Nanobody mutations at an interface with HPr

The target is the phosphocarrier protein HPr from Eubacteriales: MKEFSVTVNSATGLHARPASQLVSEASKFKSDIKLNKGDVSVNGKSIMGVLGLGVLTGDTIRITAEGTDEHEAVNALEALFEAGL

The starting nanobody, numbered sequentially along its chain, is: QVQLVESGGGLVQAGGSLRLACIASGRTSSIIEQAWFRQAPGKEREFVAAINLKSGGLYYGESVKGRFTISRDNAKNTVYLQMNRLKPEDTAVYFCAAAARIQGGGKKIVPGEFWGQGTQVTVSS

This is the structural model for those sequences.
């Protein structure tokens, strides 16, 4: 399992379009991808799961990937947030 | 643009089963994913299950995995939640929700959220 934490800088948090971008990227990988905010965990490939997590600008979330491509998944998702997500 | 109506809630004994239904109307062809959430008194709303209508992907919260099954009848625009081996901890108002394509500012197409009114599920010990 690989993981990283990120503070969300997107002006709109992980709503609508940022949520769609995240889900689209996560769906490229075979790994089991979870987003975690506090004690709440959702599947990173579910748009309703991501939207329902209620992530706002300035929130810190922990993202985990577990599977054969877990390194690639973490690298891609981390890059997505670095690019301004 | 999308209306969601839940039904099938009620009182059931622990160990029992209950089936919720969510009927969608309006611009139902715009729906990307439908889901169930629940909220118990004094608690935050919790993700229960989702079905992606494009990919067929099924997603479950950890507390319900193996006990609940989400499914869809495309002909009826209805999503179901089959709840088995119910526990008192499952007591909550259950909400149907959908992510659907909507036209945002500047004519962009983005996911919007739509919610039903909720249906009460009570599991007695």

All structures here are models, and effects on binding are predicted by scoring them rather than measured.

What happens with Y59->R/A99->I/P111->G in the nanobody? Predicted binding is far weaker, and the starting design stays as the template. There, CDR2's Y59 lies against target N43, K45 and S46 and hydrogen-bonds to the K45 backbone. In CDR3, A99 meets target I47 and M48, and P111 meets A16, S20 and I47. The variant has no reliable pose, and the loss cannot be assigned to one mutation.

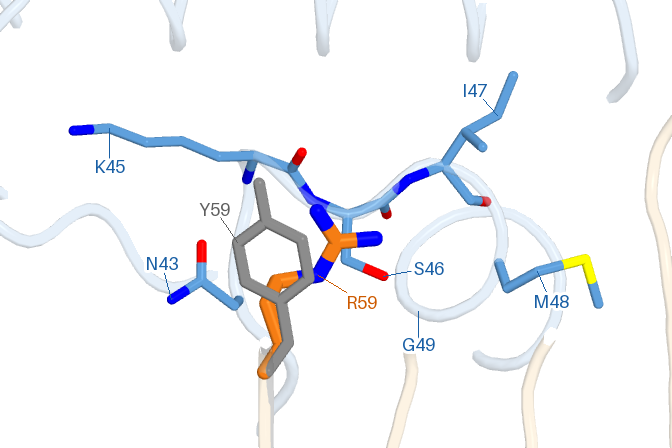
Y59->R laid onto the earlier pose near target N43, K45 and S46, with the old side chain gray, the new one orange and target residues blue. Only one of the repeated predictions is pictured each time, with dashes for its possible hydrogen bonds; the description keeps to bonds found in a majority of the models.

How does I109->P/E113->V in CDR3 fare? It ranks higher and becomes the template. Position 109 has no lasting target contact before or after. E113 rests against target L51, whereas valine only grazes M48 and L51. Binder K108 also stops sitting near target R17. Removing an acid from beside a hydrophobic patch and separating two positive charges may both help, but neither mutation is tested alone.

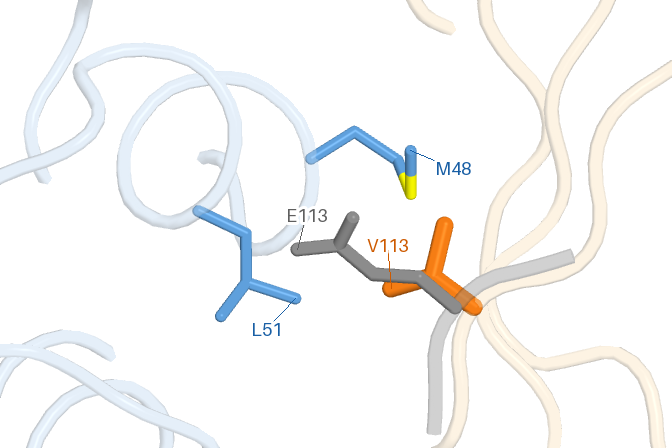
E113->V with target M48 and L51.

What does A99->V in CDR3 do? It is predicted to boost binding and is carried forward. In the template, alanine reaches only target M48, while valine meets both I47 and M48. Its two extra methyl groups probably fill space against these hydrophobic helix residues. Binder P111 also trades its contact with target I47 for one with R17.

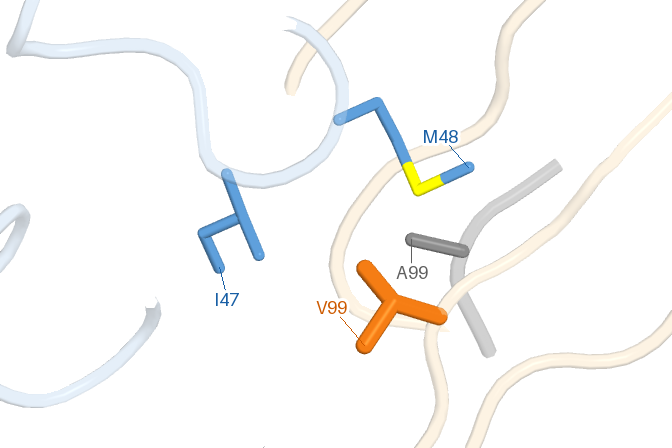
A99->V with target I47 and M48.

And A97->K, at the base of CDR3? This is a large predicted loss, so the template stands. Alanine just brushes target M48, and with lysine the model finds no convincing pose. A long, charged side chain probably fits poorly in the nonpolar space beside that methionine.

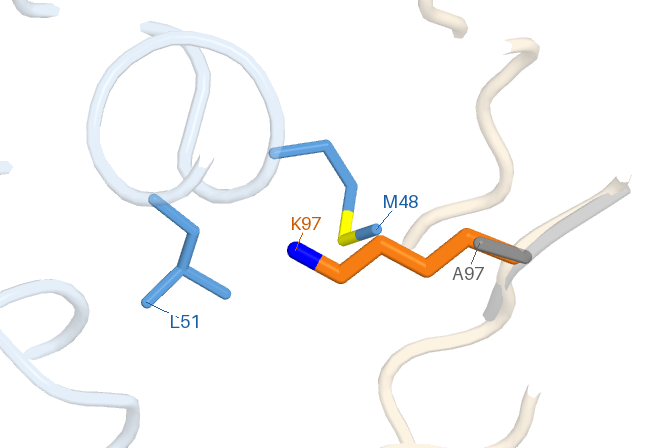
A97->K laid onto the earlier pose near target M48 and L51.

What follows from E33->Q in CDR1? The variant ranks far lower and is dropped. E33 lies against target S46, I47 and M48, hydrogen-bonding to S46 and to the backbone of the other two. Glutamine is nearly the same size, yet yields no dependable pose. The likely reason is that a negative carboxylate suits the exposed backbone NH groups at the start of this helix better than a neutral amide does.

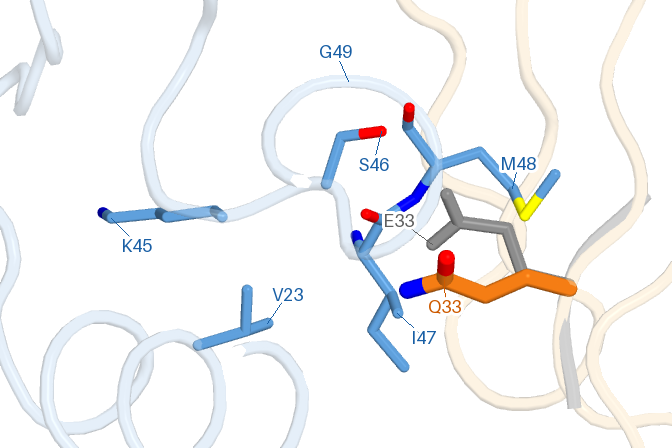
E33->Q laid onto the earlier pose near target S46, I47 and M48.

How does A50->P in CDR2 compare? It is far inferior by the score and is not kept. Alanine makes only glancing contact with target S46 and M48, so lost contacts hardly explain why the variant lacks a credible pose. Proline restricts the backbone and has no amide hydrogen, which may distort the strand supporting CDR2.

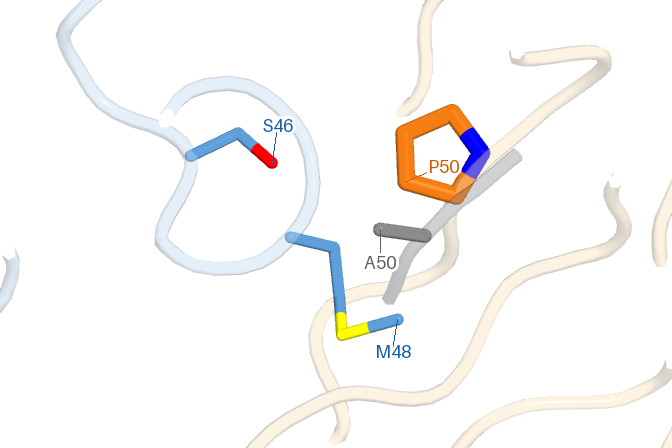
A50->P with target S46 and M48.

What about Y59->F/K108->N, in CDR2 and CDR3? Predicted binding is weaker, and the template is retained. Phenylalanine still lies against target N43, K45 and S46, but lacks tyrosine's hydroxyl and loses the hydrogen bond to the K45 backbone. Neither residue at 108 holds a target contact here. The missing bond is the likelier cause, though the mutations come together.

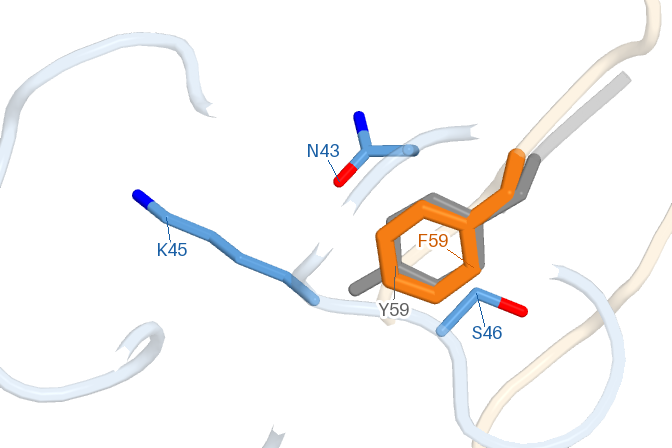
Y59->F with target N43, K45 and S46.

Where does I32->V/Y59->D/P111->M, spanning all three CDRs, rank? It ranks far lower and is discarded. In the template, I32 skims target I47, Y59 covers N43, K45 and S46, and P111 sits against A16 and R17. The variant cannot be placed with confidence. Aspartate may be too short to replace the tyrosine ring, but any of the mutations could contribute.

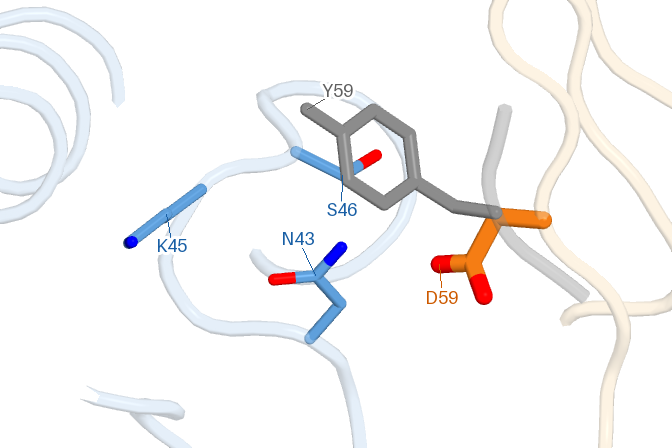
Y59->D with target N43, K45 and S46.

What does A97->H in CDR3 bring? It is predicted to diminish binding greatly, leaving the template in place. Alanine's light touch on target M48 gives way to a histidine hydrogen bond with target S27, but in a different pose. Together with the lysine result, this suggests that the original arrangement has little room for a large polar residue here.

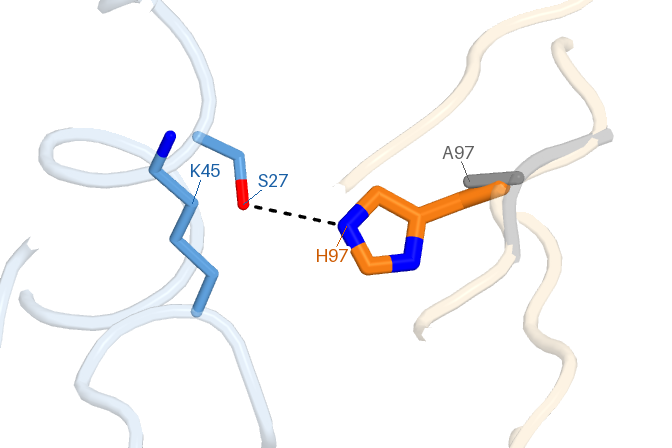
A97->H near target S27 and K45, with the old binder laid onto the new pose.

How about S55->T/G105->P, in CDR2 and CDR3? Predicted binding is essentially unchanged, and the pair is not adopted. Neither position keeps in contact with the target, before or after. The loops appear to tolerate the added methyl group and the stiffer backbone.

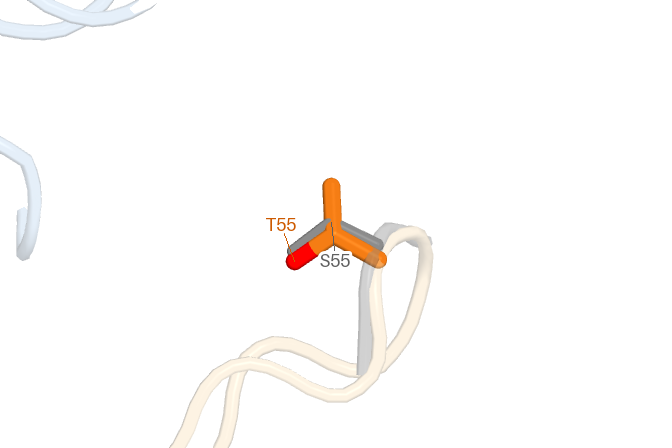
S55->T, with no target residue close enough to draw.

What does Y59->R in CDR2 do alone? It gives a large predicted loss and is set aside. Tyrosine's contacts with target N43, K45 and S46 give way to a model with no trustworthy pose. Arginine probably cannot reproduce the ring's fit and backbone hydrogen bond, and it may be repelled by K45. This mutation could therefore account for the first variant's result, leaving its two partners unjudged.

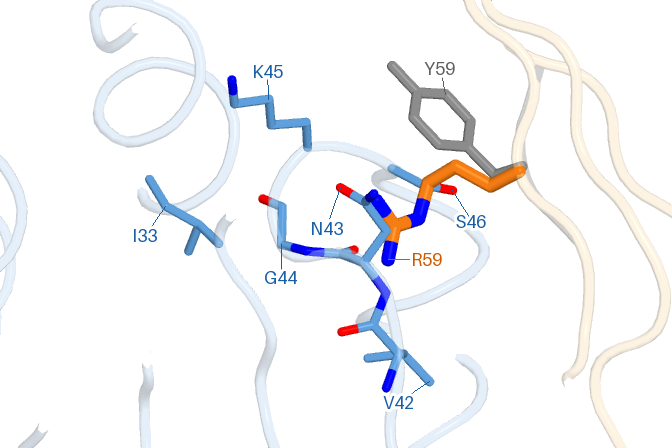
Y59->R laid onto the earlier pose near target N43, K45 and S46.

How does Y59->F/A98->L, in CDR2 and CDR3, turn out? It is inferior by the score, so the template holds. Leucine at 98 only grazes target M48, as alanine does. Phenylalanine again keeps the ring contacts but loses the bond to the target K45 backbone. Both variants containing F59 rank lower, which points to the hydroxyl without isolating it.

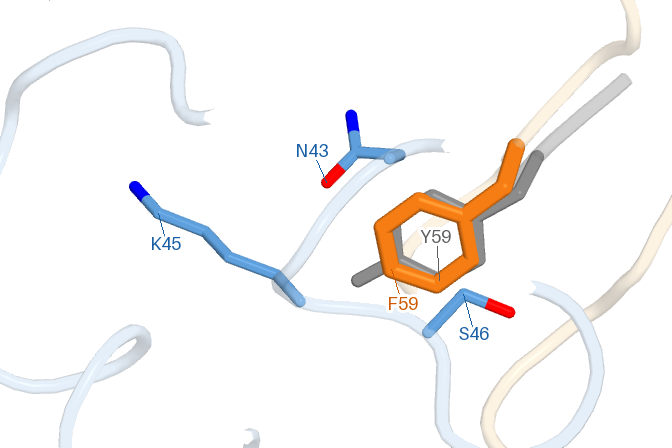
Y59->F with target N43, K45 and S46.

What comes of R101->S/K107->G/K108->N in CDR3? Predicted binding is stronger, and this becomes the template. None of these positions maintains a target contact before or after, so contacts do not explain the gain. Removing three positive charges might ease longer-range repulsion from target residues such as R17, or the loop might settle differently. No single mutation can take the credit.

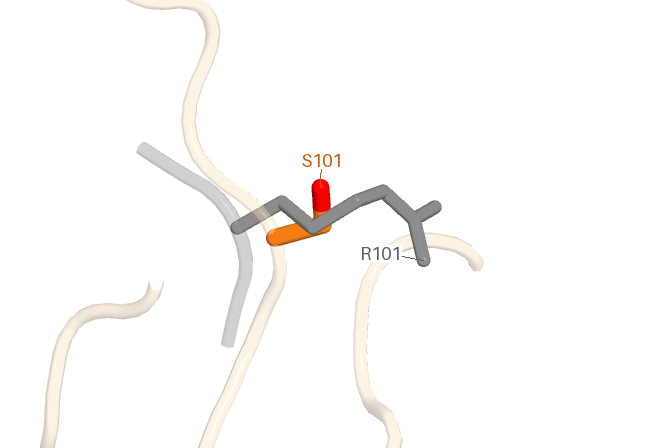
R101->S, with no target residue close enough to draw.

And V110->Q in CDR3? It ranks about level with the template and is not carried forward. Valine scarcely reaches target R17, while glutamine lies against it and forms a hydrogen bond. The new bond may do little more than replace bonds that both side chains would otherwise make with water.

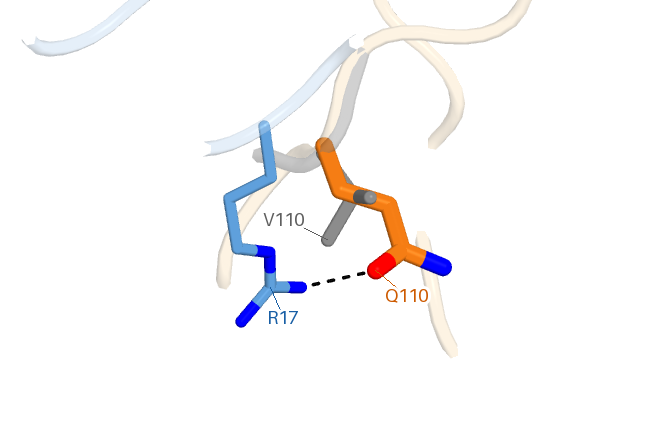
V110->Q with target R17.

What is the effect of E33->M/A97->K/P111->L, in CDR1 and CDR3? Predicted binding is much weaker, and the variant is rejected. It replaces the glutamate bonded to target S46, I47 and M48, the alanine beside M48, and the proline against A16 and R17. No reliable pose emerges. A97->K alone gives a large predicted loss on an earlier template, so this says little about leucine at 111.

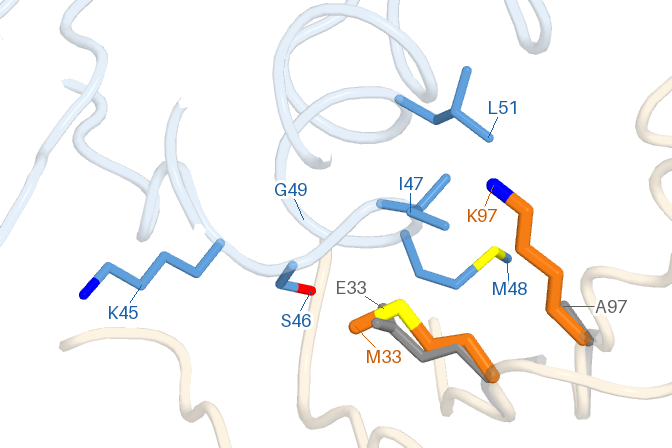
E33->M and A97->K laid onto the earlier pose near target S46, I47, M48 and L51.

How does E33->M in CDR1 fare by itself? It ranks far lower, so the template remains. Methionine cannot take over glutamate's hydrogen bonds to target S46 and the I47 and M48 backbone, and the model settles on no convincing pose. Since glutamine also ranks far lower, the carboxylate seems to matter more than side-chain length.

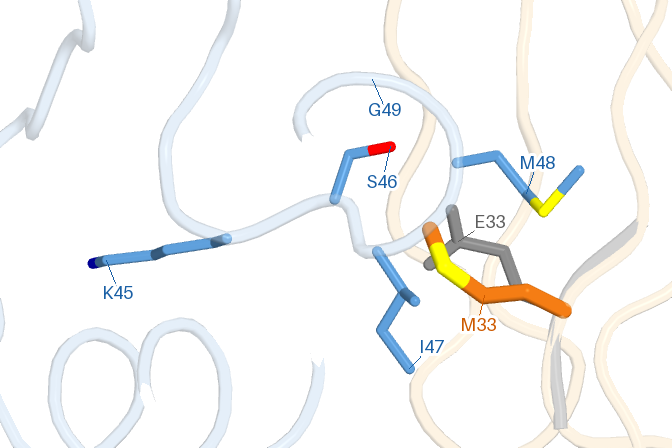
E33->M laid onto the earlier pose near target S46, I47 and M48.

The best design carries A99->V/R101->S/K107->G/K108->N/I109->P/E113->V. It ranks far higher than the start and has a confidently predicted interface.

Its sequence is: QVQLVESGGGLVQAGGSLRLACIASGRTSSIIEQAWFRQAPGKEREFVAAINLKSGGLYYGESVKGRFTISRDNAKNTVYLQMNRLKPEDTAVYFCAAVASIQGGGGNPVPGVFWGQGTQVTVSS

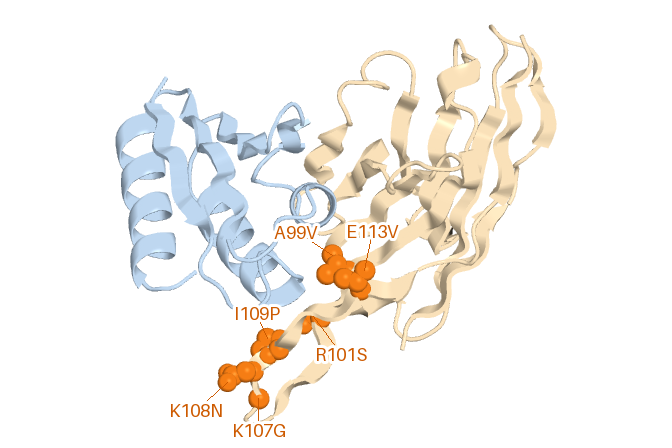
The whole final complex, with the target pale blue, the binder pale orange and side chains that differ from the start as orange spheres.

What does this target want from a binder? The predictions favor glutamate at binder position 33, bonded to target S46 and the backbone of I47 and M48. They favor tyrosine at 59, with its ring against target N43, K45 and S46 and a hydrogen bond to the K45 backbone. Target M48 is surrounded by nonpolar binder residues: A35, framework F37 and F47, and V99, which also reaches I47 and outranks alanine. The two phenylalanines also cover target G52 and G49, respectively. Binder P111 rests on target A16 and R17, though it is never changed alone.

The predictions also favor keeping alanine at binder positions 50 and 97 and, more tentatively, using valine at 113 and fewer positive charges in CDR3. They argue against glutamine or methionine at 33, arginine and probably phenylalanine at 59, proline at 50, and lysine or histidine at 97.